Side-chain preferences of a minibinder against thioredoxin

The target is a thioredoxin from Hyphomicrobiales, with the sequence: MTEKRRVVCPNCDSINAVPTDRPAEAAKCGRCHAKLFQGFPIDLSSERLERHVANSDIPIVVDFWAPWCGPCRAMGPIYAQTTKSIEPRVRFAKVNVDENPQAAARYSIQGIPALVAFREGKVVARQAGLTDAQALRGWVERLAA

The starting design is a helical minibinder of 64 residues, with the sequence: DLSEEEKEFLALFRIYFRTYRKRYPGKDAEEFLRYFYKRLSKKFPNLNTEKLFRRFLKEELKKQ

The predicted pose of the binder on its target:
Amino acid sequence: MTEKRRVVCPNCDSINAVPTDRPAEAAKCGRCHAKLFQGFPIDLSSERLERHVANSDIPIVVDFWAPWCGPCRAMGPIYAQTTKSIEPRVRFAKVNVDENPQAAARYSIQGIPALVAFREGKVVARQAGLTDAQALRGWVERLAA
Amino acid sequence: DLSEEEKEFLALFRIYFRTYRKRYPGKDAEEFLRYFYKRLSKKFPNLNTEKLFRRFLKEELKKQ
């Protein structure tokens, strides 16, 4: 019996059942046909973040950031590189706190950049931003294990 | 008890204040905070933002 995992489409938020016994890199959304894993972080609003968190069977990592935040900008390329190397095991998202104060409030974001990890609809880890690529990868790898 | 909108205000206030203080520890924080007060007031036009700003600023300065 092939186990399947729910994966939320990064483009249209549709829920897709993806078999666990095959690489998911080529998987496409059944509704909008976008690749389910595009190799870069997705930008989510507060509302979309809740849909992804509630409906994902894979872990989600979220980078809470703002355009005026210098350290957030420094972390961006490192976060993108980590996404490319770890997807599809983890969904990588970004939430702009200036545009999404609901999410910042809901998850008690008190400074940026901040990383929050979700599994099975719940927060399982928090980390102040990591501008060291090895540290970020190590932190995410522990979540994906 | 804070309303949902007041919780959103507080969340942005904390992010702005704490991120700024960490970035510029020796700078005139009061001038920077006045800039963010304007910004928060525009984002939350239905709140008594002066009262909330004064309250939360006082609370944050106590934690120093």

The site comprises target loop residues Trp68, Val97, Asp98 and Ile109 to Ile112, together with a helical stretch from Pro101 to Ala105. The binder initially meets it with Glu8, Ala11, Leu12, Ile15, Tyr16, Arg18 and Thr19 of its first helix, while Arg39 and Lys43 of its second helix reach the target's Asp98. All structures and binding changes described here are computed, not measured.

The first step swaps binder isoleucine 15 to histidine, and predicted affinity falls far below that of the starting design. Ile15 sits among the target's Trp68, Val97, Ile109, Gln110 and Ile112, whereas the variant cannot be placed reliably. A polar imidazole ring is probably a poor match for this largely hydrophobic pocket.

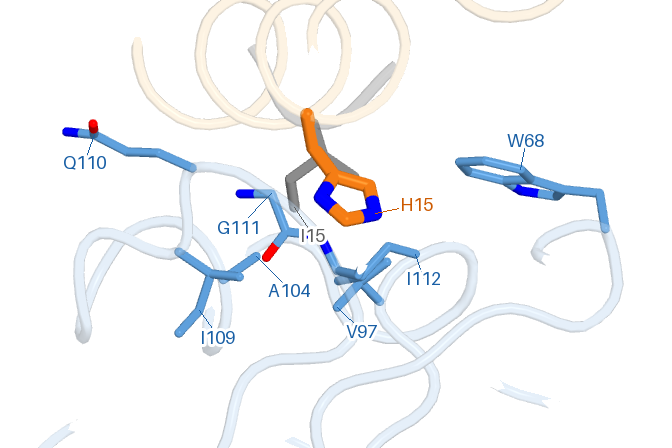
Isoleucine 15 to histidine, laid onto the earlier design's pose near target Trp68, Val97 and Ile112, with the old side chain gray, the new one orange and target residues blue. Each close-up shows one of several predicted models, with close polar atoms joined by dashes; some don't hold up in repeat predictions, and the text doesn't count them.

When binder isoleucine 15 is swapped to tryptophan instead, binding should weaken greatly. Again no dependable pose emerges to replace the packing of Ile15. Tryptophan is largely nonpolar, so the result suggests that shape matters too, with the broad indole unable to fit where a compact, branched chain does.

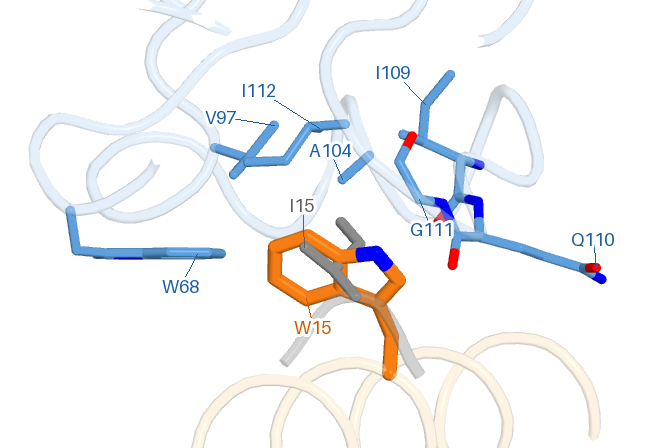
Isoleucine 15 to tryptophan, with target Trp68, Val97, Ile109 and Ile112.

The predicted effect of swapping binder tyrosine 16 to leucine is to weaken binding. Tyr16 lies against the target's Trp68 and hydrogen bonds to Asp98. The variant's placement is uncertain, but leucine has neither the aromatic ring nor the hydroxyl used in those contacts, which may account for the decline.

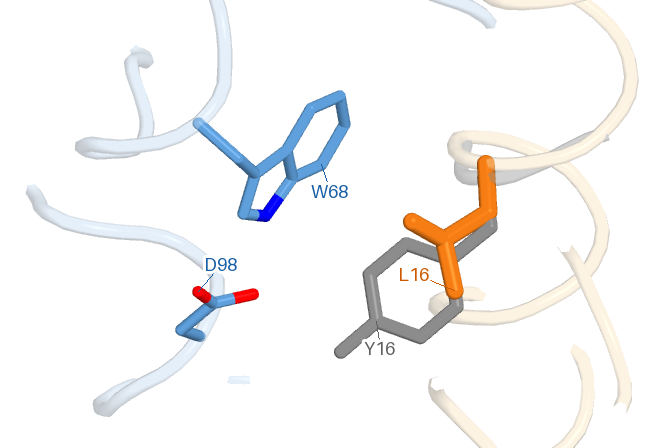
Tyrosine 16 to leucine, with target Trp68 and Asp98.

The next step combines binder arginine 18 to asparagine with phenylalanine 36 to lysine, and in silico affinity improves greatly. Arg18 hydrogen bonds to the target's Gln110; the shorter Asn18 bonds to that residue's backbone and also nestles against it. Phe36 has no consistent partner, whereas Lys36 lies against the target's Trp68, whose ring is a favorable neighbor for a long cationic chain. Nearby, binder Phe32 also meets Trp68, and Ile15 exchanges Trp68 for the target's Gly111. Either swap or both could be responsible, and both are carried forward in the best design so far.

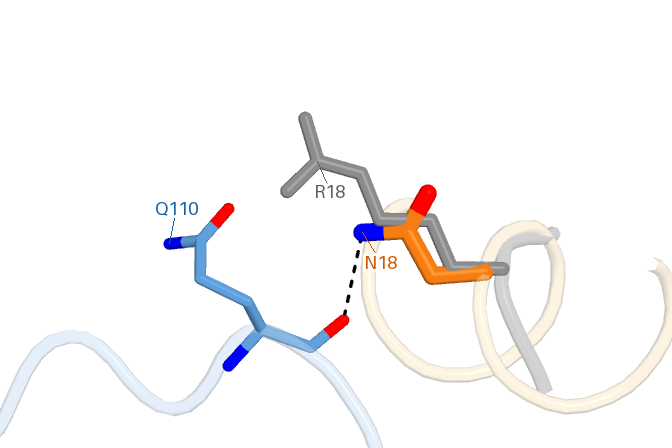
Arginine 18 to asparagine, with target Gln110.

When binder leucine 12 is swapped to arginine in this new background, binding should weaken sharply. Leu12 covers the target's Val97 and Pro101, and the arginine variant has no well-defined position on the target. The likely cost is that of pressing a charged group against a nonpolar patch.

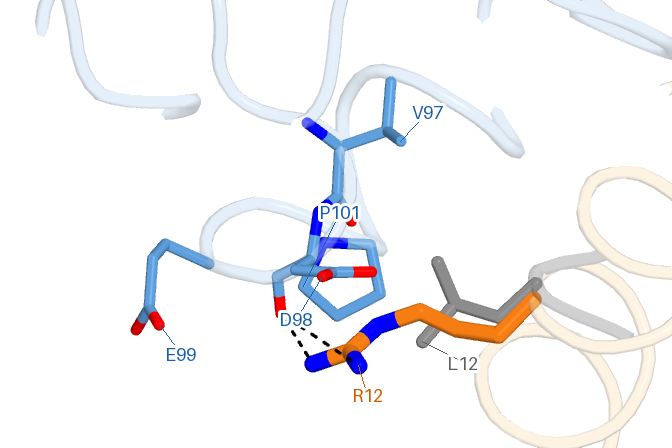
Leucine 12 to arginine, with target Val97, Asp98, Glu99 and Pro101.

Swapping binder isoleucine 15 to phenylalanine greatly weakens modelled binding. Ile15 now touches the target's Val97, Ile109, Gly111 and Ile112, and its replacement leaves the pose unresolved. Since phenylalanine is thoroughly hydrophobic, this supports the inference that the pocket selects for size and shape.

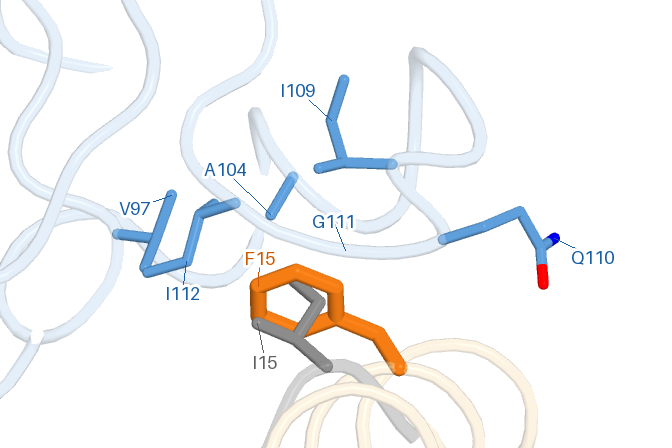
Isoleucine 15 to phenylalanine, with target Val97, Ile109, Gly111 and Ile112.

With binder lysine 43 swapped to phenylalanine, computed affinity declines steeply relative to the best design so far. Lys43 only grazes the target's Asp98, and Phe43 makes no lasting contact. So small a change in contacts does not explain the size of the loss, although removing a positive charge near the target's acidic Asp98 and Glu99 may contribute.

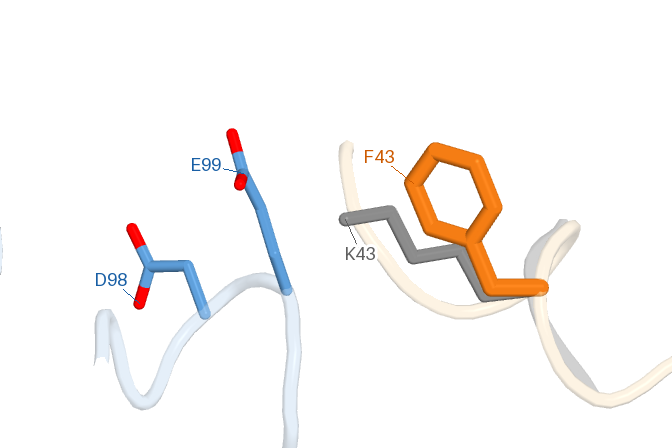
Lysine 43 to phenylalanine, with target Asp98 and Glu99.

When binder glutamate 8 to leucine is paired with lysine 43 to phenylalanine, binding should be much weaker than in the best design so far. Leu8 rests on the target's Pro101 and Gln102 just as Glu8 does, while Phe43 again gives up the light touch on Asp98. Binder Arg23 reaches the target's Pro71, but binder Ala11, Ile15 and Asn18 lose their packing against Ala105, Val97 and Gln110, respectively. Because Phe43 is costly alone, the step shows only that Leu8 does not rescue it.

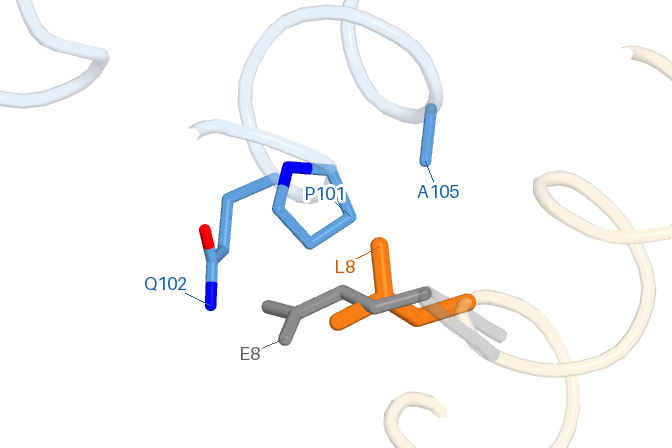
Glutamate 8 to leucine, with target Pro101, Gln102 and Ala105.

The joint effect of binder tyrosine 16 to histidine and threonine 19 to methionine is to weaken predicted binding. His16 preserves the contact with the target's Trp68 and the hydrogen bond to Asp98. Met19 keeps threonine's packing against target Trp68 and Ile112 and adds Gly111, but it has no hydroxyl and loses the hydrogen bond to the Ile112 backbone. Binder Ile15 also leaves Gly111, and Phe32 and Lys36 leave Trp68. The missing backbone bond is a plausible cause, though neither swap is tested alone.

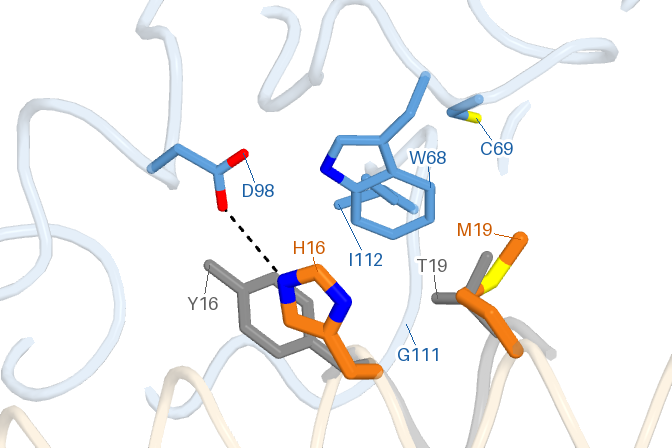
Threonine 19 to methionine and tyrosine 16 to histidine, with target Trp68, Asp98, Gly111 and Ile112.

The next step swaps binder arginine 23 to methionine, and in silico affinity improves over the best design so far. Arg23 has no stable contact in that design, whereas Met23 settles against the target's Pro71. A flexible, nonpolar side chain suits the hydrocarbon ring of proline, and this probably extends the hydrophobic interface enough to outweigh binder Asn18's lost packing against Gln110. Met23 is carried forward alongside Asn18 and Lys36.

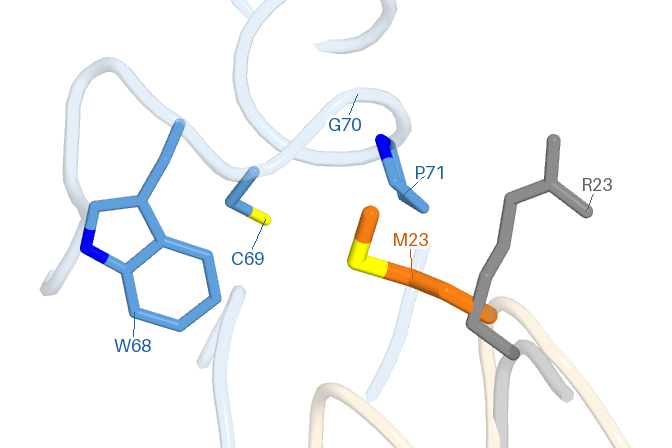
Arginine 23 to methionine, with target Trp68, Cys69, Gly70 and Pro71.

When binder lysine 43 is swapped to arginine, binding should persist essentially unchanged. Lys43 now brushes the target's Asp98 and Glu99, and Arg43 forms a hydrogen bond to the Asp98 backbone. The bond brings no evident gain, so lysine stays. Tolerance of arginine but not phenylalanine is consistent with a preference for positive charge, or at least polarity, beside this acidic loop.

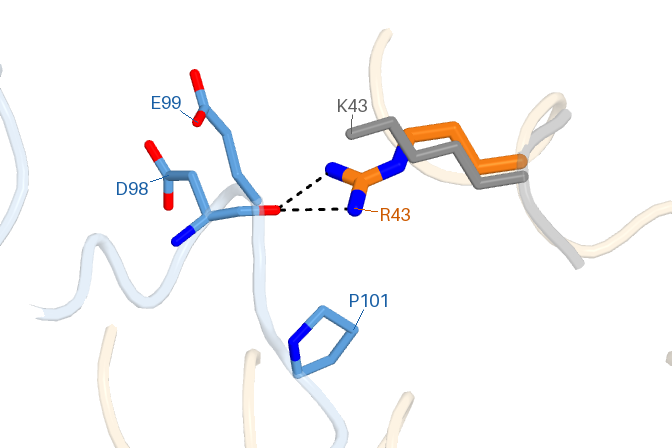
Lysine 43 to arginine, with target Asp98, Glu99 and Pro101.

Swapping binder isoleucine 15 to asparagine together with asparagine 18 to leucine is expected to weaken binding severely. Beforehand, Ile15 fills the space between the target's Val97 and residues 109 to 112, and Asn18 hydrogen bonds to the Gln110 backbone; afterward, no trustworthy pose remains. Both swaps may hurt, since one puts an amide in a hydrophobic pocket and the other removes a hydrogen-bonding group.

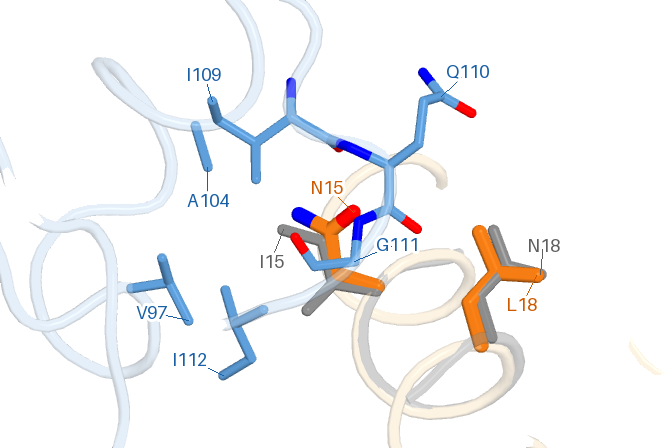
Isoleucine 15 to asparagine and asparagine 18 to leucine, laid onto the earlier design's pose, with target Val97, Ile109, Gln110 and Ile112.

With binder tyrosine 20 to leucine and leucine 33 to isoleucine, computed affinity is on par with the best design so far. Leu20 reaches the target's Trp68, which Tyr20 does not steadily touch, and neither residue at position 33 engages the target. Binder Asn18 regains packing against Gln110 as Ile15 loses it, Phe32 leaves Trp68, and Lys36 loses a salt bridge it makes to the target's Asp98. Gains and losses appear to cancel, and neither swap is kept.

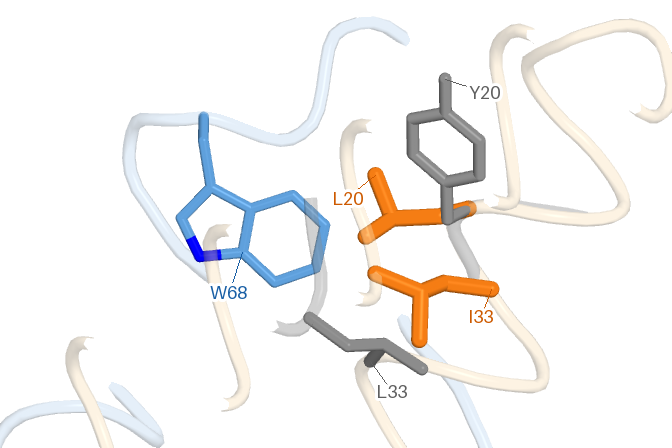
Tyrosine 20 to leucine and leucine 33 to isoleucine, with target Trp68.

When binder leucine 12 to tyrosine and phenylalanine 32 to tryptophan are applied together, binding should weaken greatly. Tyr12 retains the target's Pro101 but trades Val97 for Asp98, hydrogen bonding to its backbone, while Trp32 meets Trp68 as Phe32 does. Binder Arg14 and Asn18 replace Ile15 in packing against Gln110, and Lys36 loses both Trp68 and its salt bridge to Asp98. The larger rings may disturb more useful contacts than they create, but their separate effects are unknown.

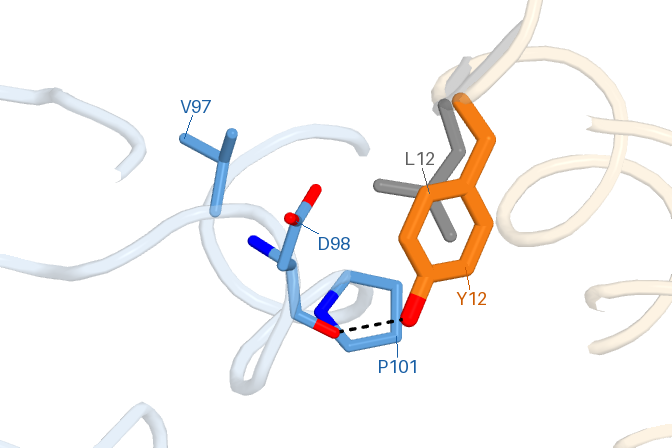
Leucine 12 to tyrosine, with target Val97, Asp98 and Pro101.

Swapping binder phenylalanine 32 to lysine leaves predicted binding about as it is. Lys32 gives up the contact with the target's Trp68, but binder Tyr20 comes to rest on that ring, and Asn18 takes over from Ile15 against the target's Gln110. Phe32 thus seems dispensable, perhaps because a neighbor can cover Trp68 instead. The swap is not retained.

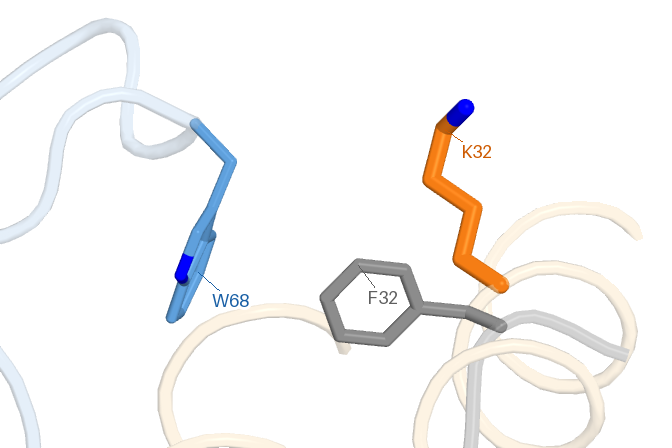
Phenylalanine 32 to lysine, with target Trp68.

Another step pairs binder tyrosine 20 to leucine with glutamate 59 to arginine, and modelled affinity roughly matches the best design so far. Leu20 again gains the target's Trp68, while binder Phe32 loses it and the salt bridge from Lys36 to Asp98 disappears. Binder Arg14 and Asn18 lie against Gln110 in place of Ile15. Position 59, in the third helix, has no regular target partner with either charge. The result again suggests an even exchange of contacts, and both swaps are set aside.

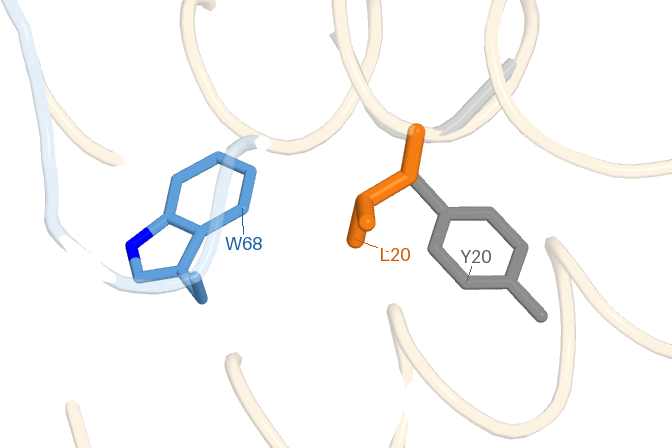
Tyrosine 20 to leucine, with target Trp68.

When binder tyrosine 16 is swapped to asparagine, binding should weaken. Asn16 still touches the target's Trp68 but lacks the hydrogen bond to Asp98, and binder Leu12 slips off the target's Val97. Asparagine can donate a hydrogen bond, yet it is probably too short to serve both of tyrosine's partners.

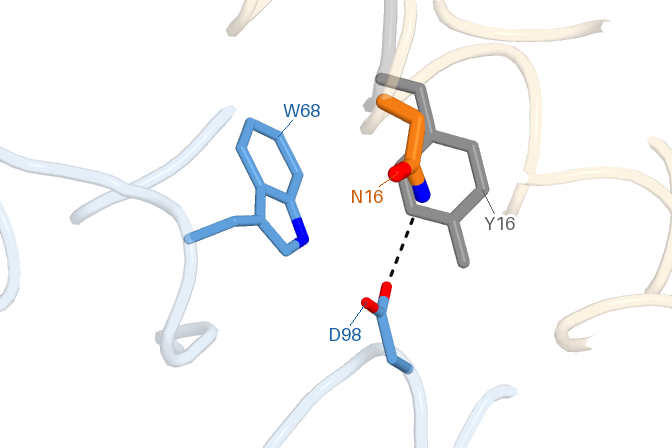
Tyrosine 16 to asparagine, with target Trp68 and Asp98.

The best design overall carries arginine 18 to asparagine, arginine 23 to methionine and phenylalanine 36 to lysine. It is predicted to bind far better than the starting design, with a confidently modelled interface, and its sequence is: DLSEEEKEFLALFRIYFNTYRKMYPGKDAEEFLRYKYKRLSKKFPNLNTEKLFRRFLKEELKKQ

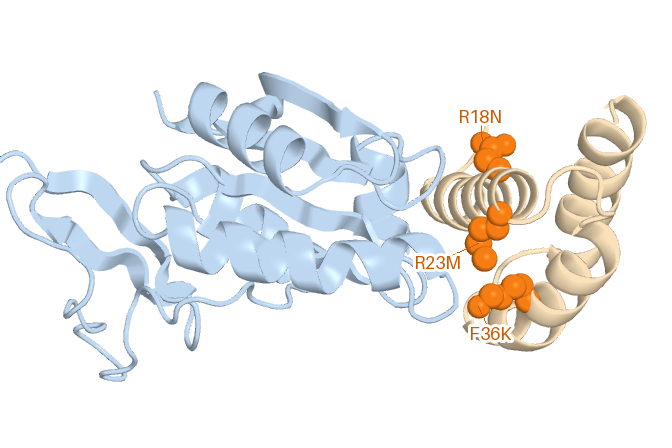
The whole final complex, with the target pale blue, the binder pale orange and the side chains that differ from the start shown as orange spheres.

Against this target, the predictions favor a helix with aliphatic residues at the center of its binding face: Leu12 over the target's Val97 and Pro101, and Ile15 between Val97 and the loop from Ile109 to Ile112. Around them belong hydrogen-bonding side chains of suitable reach, namely Tyr16 for the target's Asp98, Asn18 for the Gln110 backbone and Thr19 for the Ile112 backbone. Binder Tyr16 and Thr19 also cover Trp68, joined by Lys36, which pairs with Asp98, although the benefit of Lys36 is seen only together with Asn18. At the margins, the predictions favor a nonpolar methionine at position 23 for the target's Pro71, and lysine or arginine at 43 near the acidic loop. Binder positions 20, 32, 33 and 59 appear to allow some variation.

The changes to avoid, as modelled, are aromatic or polar residues at binder position 15, arginine at 12, smaller replacements for Tyr16 and phenylalanine at 43. Methionine at 19 and tyrosine at 12 are also suspect, though each appears only in a paired swap. An added contact is not sufficient in itself, and the predictions favor extending the interface while keeping its central packing and hydrogen bonds in place.